# Mutating a nanobody against a thioesterase domain-containing protein

The target is a thioesterase domain-containing protein from Pararhizobium polonicum.

Target sequence: MKVLREEGGEVEISLRSRPELTNRKGDIHGGVLASLIDLAASRATRSLGELKGVSTVTLLTNYIAPAQGDITIRATVLKAGRSTSFVDVRICNADGDLAATGSITLRIIR

Starting nanobody, numbered sequentially like the target: QVQLQESGGGLVQAGGSLRLSCAASGRPFELYAMGWFRQAPGKEREFVAAINNVGSYTKYVDSVKGRFTISRDNSKNTVYLEMNSLKPEDTAVYYCGAPRGTDGKIYRIENYGYWGQGTQVTVSS

All structures and binding outcomes here come from predicting and scoring complexes, not from measurement.

## Leu31→Val + Asn53→Pro + Tyr57→Ile + Tyr107→Phe

In the binder, Leu31 rests on target Arg5, Asn53 hydrogen-bonds to target Glu12, and both tyrosines contact target Asp95. What happens when these mutations remove three polar groups?

Result: Predicted affinity decreases sharply, and no reliable binding pose emerges. Lost hydrogen bonding or packing may contribute, but the four effects cannot be separated.

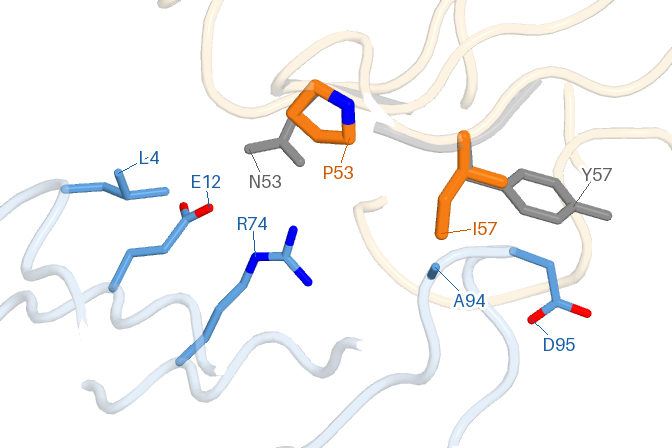
Tyr57→Ile and Asn53→Pro overlaid on the earlier pose near target Glu12, Ala94 and Asp95, with old side chains gray, new ones orange and target residues blue. Throughout, dashed lines are the polar contacts of just the one model drawn; only those that persist from model to model count as bonds in the text.

## Tyr57→Arg + Thr102→Ser + Ile106→Phe + Tyr107→His

Binder Tyr57, Ile106 and Tyr107 gather around target Asp95, while Thr102 lies against target Arg74. Do these replacements suit that surface?

Result: The candidate is far inferior by the score and cannot be placed confidently. Disturbed packing around target Asp95 is one possible cause.

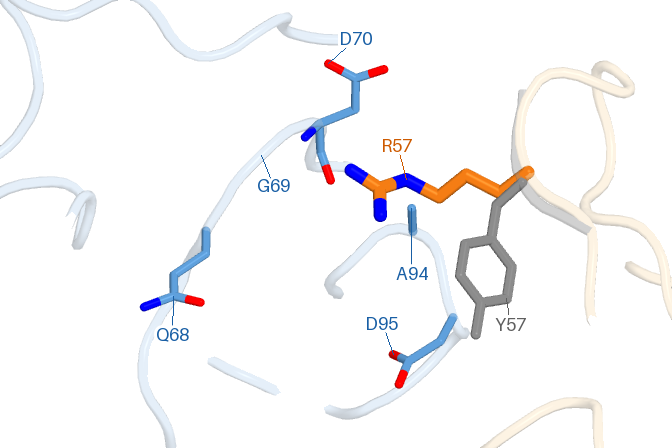
Tyr57→Arg overlaid on the earlier pose near target Asp70, Ala94 and Asp95.

## Lys105→Ser

Lys105, in the binder's CDR3 loop, lies against target Asp97. Can a small, neutral residue serve there?

Result: This mutation alone is predicted to impair binding severely, leaving the pose uncertain. A long, positive side chain probably suits the acidic neighbor.

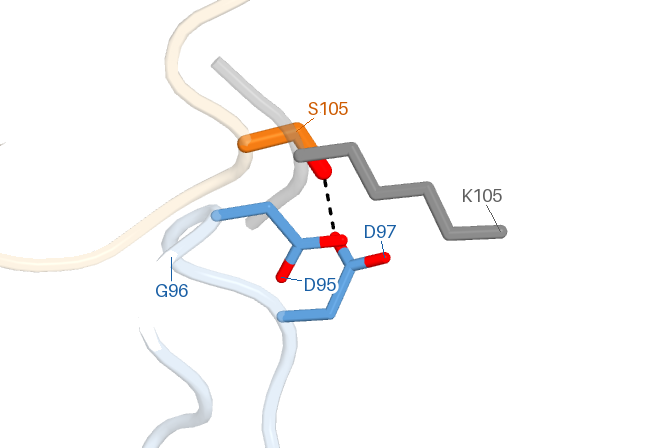
Lys105→Ser beside target Asp95, Gly96 and Asp97.

## Leu31→Val + Ser56→Asn + Lys105→Arg + Tyr107→Val

Binder Leu31, Lys105 and Tyr107 meet target Arg5, Asp97 and Asp95 respectively, and Ser56 grazes target Asp70. How does a set that conserves charge fare?

Result: It is predicted to bind much worse, with no dependable pose. Keeping the positive charge is not enough in this combination.

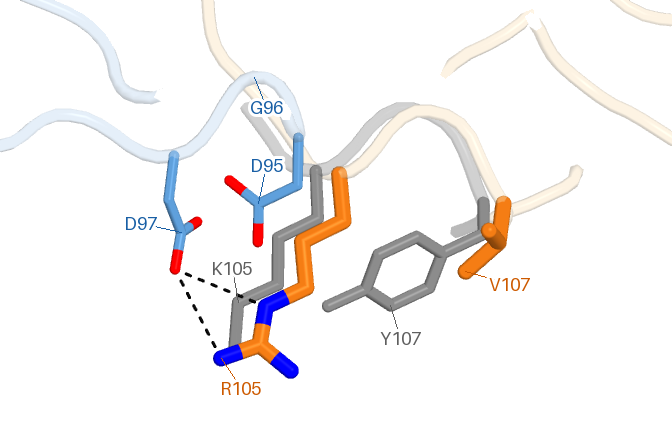
Lys105→Arg and Tyr107→Val near target Asp95 and Asp97.

## Asp103→Glu

Binder Asp103, in CDR3, forms a salt bridge with Arg90 on a target strand. What does one extra methylene do?

Result: Predicted affinity increases, and this becomes the working design. Glu103 keeps the bridge and packs against target Arg90 and Cys92. Binder Ser56 and Thr102 gain hydrogen bonds to target Asp70 and Arg74 respectively. The longer reach probably lets the loop settle more comfortably.

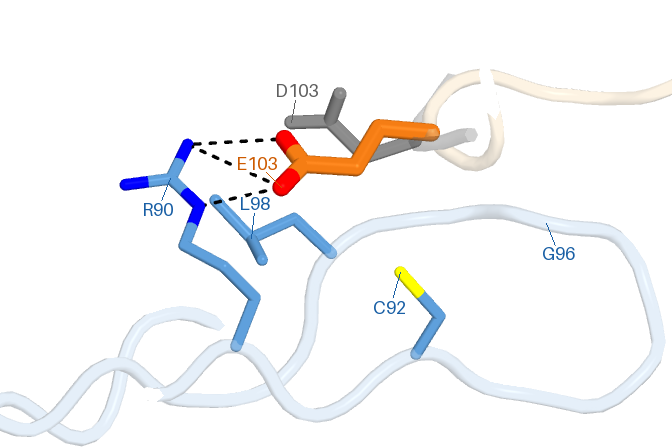
Asp103→Glu beside target Arg90 and Cys92.

## Glu30→Lys + Asn52→Pro + Asn53→Trp + Gly104→Ile

Binder Glu30 and Asn52 brush target Leu4 and Ala94. Asn53 hydrogen-bonds to target Glu12, and Gly104 pairs backbones with target Gly96. What follows from adding bulk and rigidity and reversing a charge?

Result: By the score, this is far inferior to the working design, and its placement is unreliable. Crowding or loop distortion is plausible, though no mutation is isolated.

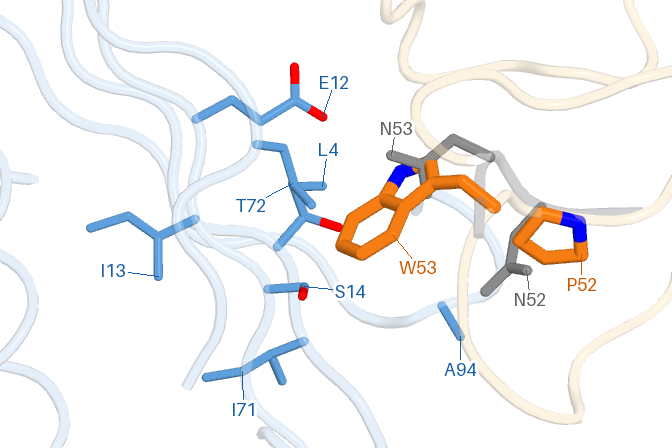
Asn53→Trp and Asn52→Pro near target Glu12, Thr72 and Ala94.

## Ile106→Asn

Binder Ile106, in CDR3, packs against target Asp95, and their backbones share a hydrogen bond. Does a polar side chain suit this spot?

Result: The candidate is predicted to bind worse. Asn106 keeps both contacts and adds hydrogen bonds to the backbone of target Ala94 and Asp95. These may not repay the cost of stripping water from an amide.

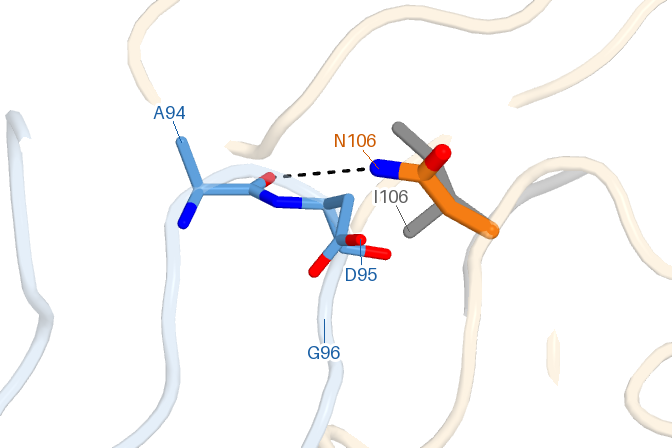
Ile106→Asn beside target Ala94 and Asp95.

## Val54→Met

Binder Val54, in CDR2, sits on target Leu4. What does a longer hydrophobic residue offer?

Result: Predicted affinity is essentially unchanged, so the working design keeps valine. Met54 reaches target Lys2 as well as Leu4, and binder Glu103 meets target Leu98, but the added contact brings no clear benefit.

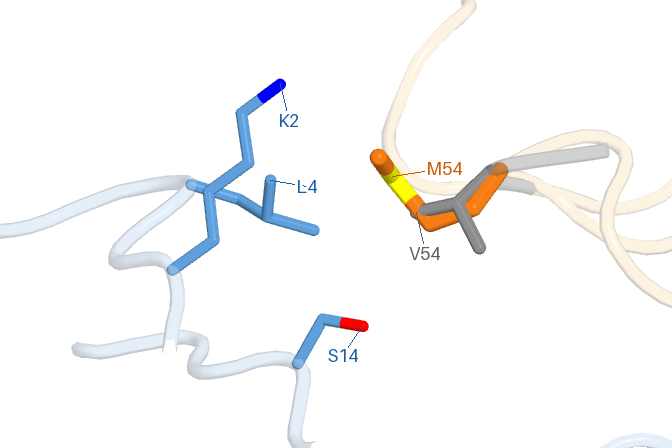
Val54→Met near target Lys2, Leu4 and Ser14.

## Pro28→Ser + Val54→Met + Ser56→Gly + Thr102→Gln

Binder Pro28 has no lasting contact, Val54 touches target Leu4, Ser56 hydrogen-bonds to target Asp70, and Thr102 bonds to and rests on target Arg74. How does this combination compare?

Result: It is predicted to bind better, and all four mutations enter the working design. Gln102 hydrogen-bonds to target Glu12, while binder Asn53 stops doing so. Gln102 also holds target Arg74 through packing and a backbone hydrogen bond, and binder Glu103 gains a salt bridge to that arginine. Met54 covers target Lys2 and Leu4, Gly56 only skims target Asp70, and Ser28 stays unengaged. The network around glutamine may explain the gain, since methionine alone is neutral, but no candidate isolates it.

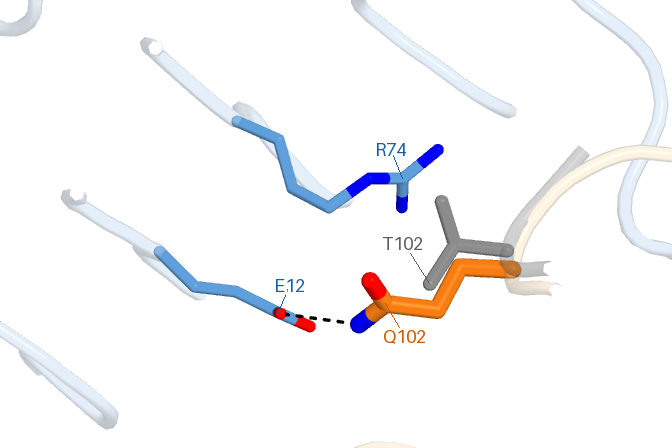
Thr102→Gln beside target Glu12 and Arg74.

## Pro99→Lys

Binder Pro99, early in CDR3, makes no consistent target contact. Does a flexible, positive residue matter here?

Result: The score is about level, and proline stays. Lys99 just reaches target Gly96. Binder Glu30 gains a salt bridge to target Lys2 and Asn52 engages target Asp70 and Ala94, while binder Met54 loses its packing and Gln102 its backbone bond. These shifts may cancel.

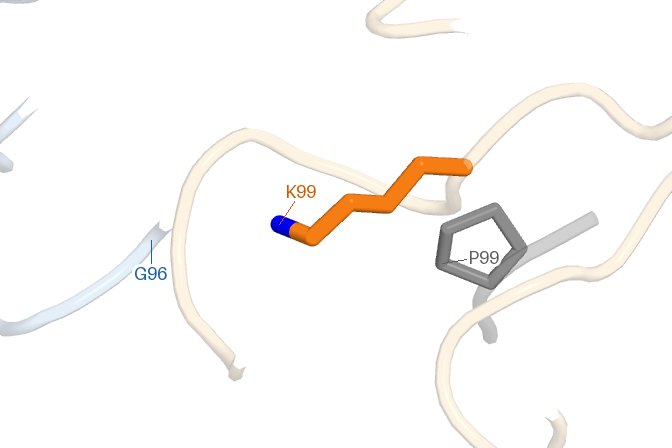
Pro99→Lys near target Gly96.

## Asn52→Asp

Binder Asn52, in CDR2, lightly contacts target Ala94. What if its amide becomes an acid?

Result: Predicted affinity decreases. Asp52 makes the same light contact, so contacts do not explain the loss. Repulsion from target Asp70 or Asp95 is a possibility.

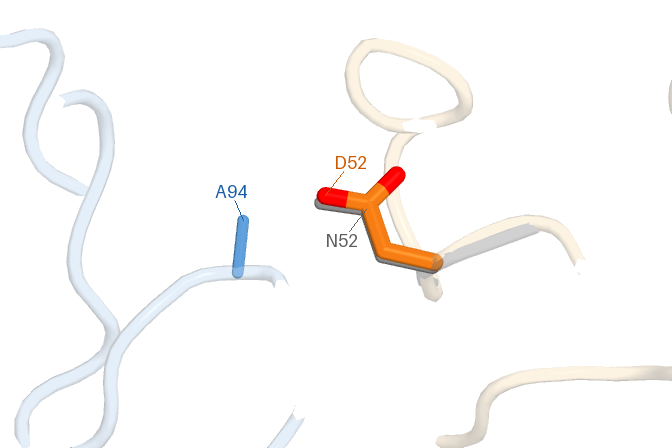
Asn52→Asp near target Ala94.

## Gly104→Asn

The backbone of binder Gly104 hydrogen-bonds to that of target Gly96. How does this position respond to a side chain?

Result: The mutation is predicted to impair binding greatly. The backbone bond survives and binder Asn53 regains target Glu12, but salt bridges vanish between binder Glu103 and target Arg74 and between binder Lys105 and target Asp97. Glycine probably permits a loop shape that positions both neighbors.

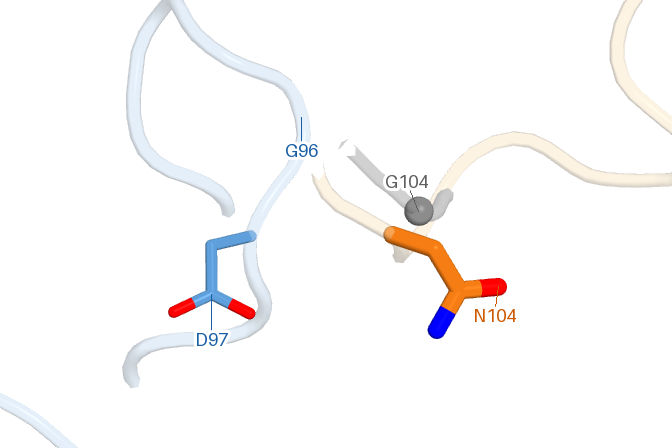
Gly104→Asn beside target Gly96 and Asp97.

## Gly101→Ala

Binder Gly101, also in CDR3, has no regular partner on the target. What does a methyl group change?

Result: Predicted binding stays about the same, and the mutation is not kept. Ala101 also lacks a partner, and contacts elsewhere are both gained and lost. This position appears to have room for a small side chain.

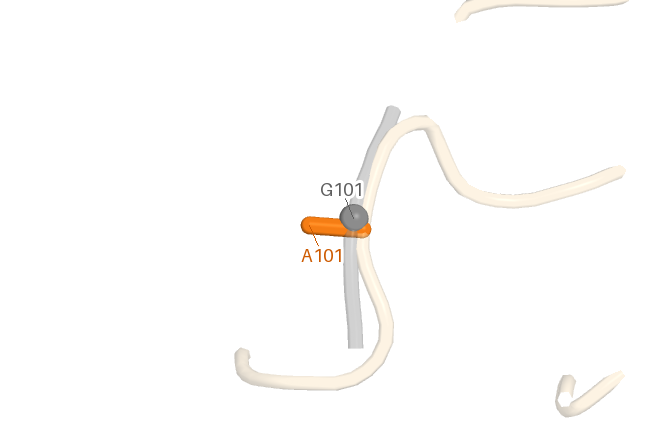
Gly101→Ala, with no target residue close enough to draw.

## Met54→Phe + Tyr57→Trp + Lys105→Val + Tyr107→Arg

Binder Met54 covers target Lys2 and Leu4, Tyr57 covers target Ala94 and Asp95, Lys105 bridges to target Asp97, and Tyr107 grazes target Asp95. What comes of bulkier rings and a relocated positive charge?

Result: The candidate is predicted to bind far worse, without a trustworthy pose. Losing lysine is a reasonable suspect given Lys105→Ser, although the other mutations may contribute.

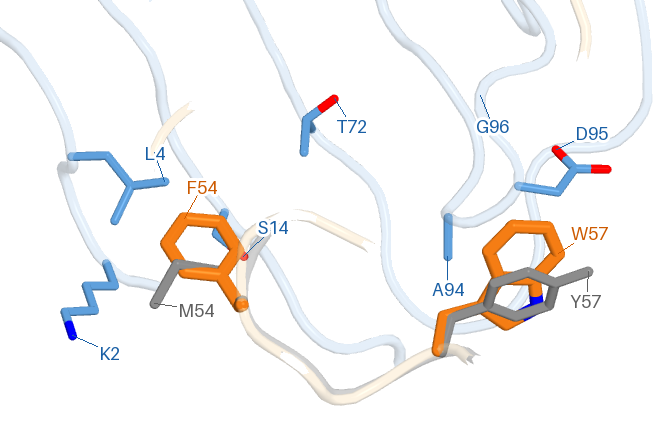
Tyr57→Trp and Met54→Phe overlaid on the earlier pose near target Lys2, Leu4, Ala94 and Asp95.

## Asn52→Ser + Met54→Thr + Glu103→Asp + Lys105→Arg

Binder Asn52 brushes target Ala94, and Met54 rests on target Lys2 and Leu4. Glu103 pairs with target Arg74 and Arg90, and Lys105 with target Asp97. Does size matter when every charge is kept?

Result: Predicted affinity decreases steeply. Asp103 retains only the bridge to target Arg90, Thr54 scarcely reaches target Leu4, and Ser52 remains marginal. Arg105 bridges to target Asp95 and Asp97, and binder Asn53 and Tyr107 gain hydrogen bonds. Shortening at 54 and 103 may outweigh those gains.

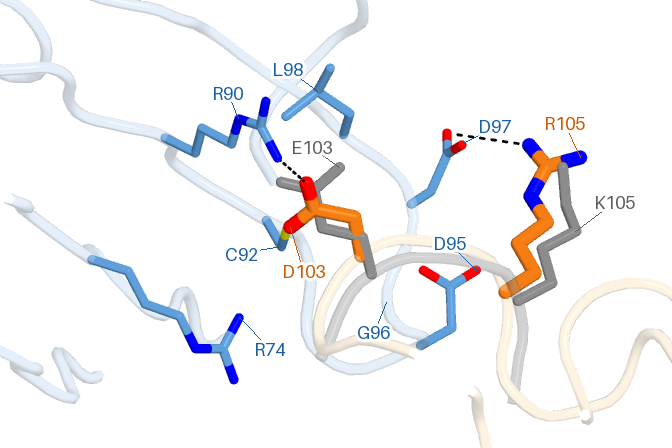
Glu103→Asp and Lys105→Arg near target Arg74, Arg90, Asp95 and Asp97.

## Met54→Ser + Gln102→Phe + Glu103→Asn + Tyr107→Leu

Binder Gln102 and Glu103 together engage target Glu12, Arg74 and Arg90. Met54 lies on target Lys2 and Leu4, and Tyr107 skims target Asp95. Can different chemistry fill these roles?

Result: This set is far inferior by the score, and its pose is unresolved. Phenylalanine lacks glutamine's amide and asparagine lacks glutamate's charge, so the polar network plausibly suffers.

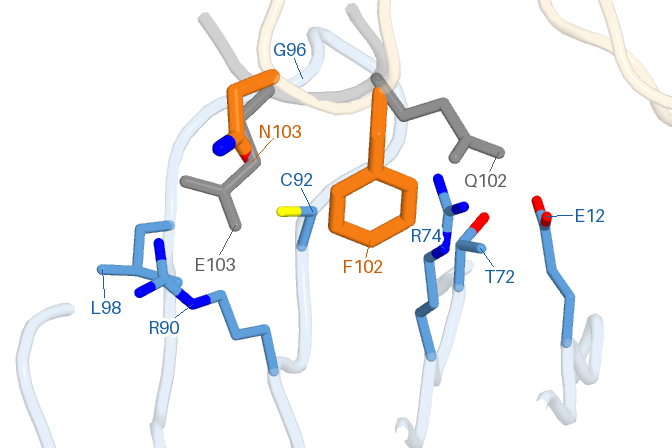
Gln102→Phe and Glu103→Asn near target Glu12, Arg74 and Arg90.

## Glu103→Asp

Binder Glu103 bridges target Arg74 and Arg90 and packs against Arg90 and Cys92. How does the shorter acid fare alone in the working design?

Result: It is predicted to bind much worse. Asp103 keeps the same partners, so its own contacts do not explain the drop. Binder Tyr107 gains packing on target Asp95, but Lys105 loses its bridge to target Asp97. Reaching the arginines with a shorter side chain may displace the loop.

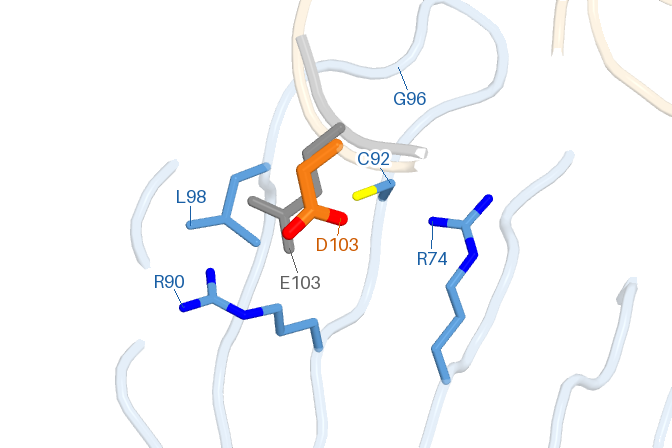
Glu103→Asp beside target Arg74, Arg90 and Cys92.

## The final design and what the target wants

The best design carries Pro28→Ser + Val54→Met + Ser56→Gly + Thr102→Gln + Asp103→Glu. Its modelled interface is confident, and it is predicted to bind far better than the starting nanobody.

Final sequence: QVQLQESGGGLVQAGGSLRLSCAASGRSFELYAMGWFRQAPGKEREFVAAINNMGGYTKYVDSVKGRFTISRDNSKNTVYLEMNSLKPEDTAVYYCGAPRGQEGKIYRIENYGYWGQGTQVTVSS

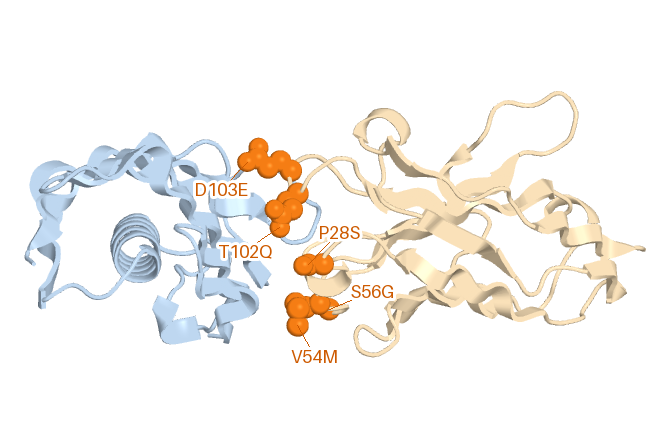
The final complex, with the target pale blue, the binder pale orange and side chains that differ from the start as orange spheres.

The predictions favor an interface carried by binder positions 102 to 106. Single mutations support a long acid at 103 for target Arg74 and Arg90, glycine at 104 against target Gly96, lysine at 105 for target Asp97, and hydrophobic isoleucine at 106 against target Asp95. Glutamine at 102 links target Glu12 and Arg74, though its benefit appears only in combination.

Around this core, binder Leu31 and Met54 offer nonpolar surface to target Leu4, and Tyr57 lays an aromatic side chain on target Ala94 and Asp95. Their individual requirements are less certain.

The predictions disfavor shortening the acid at 103, adding bulk at 104, trading lysine for serine at 105, placing an amide at 106 or introducing an acid at 52. Extra contacts alone do not ensure better predicted binding.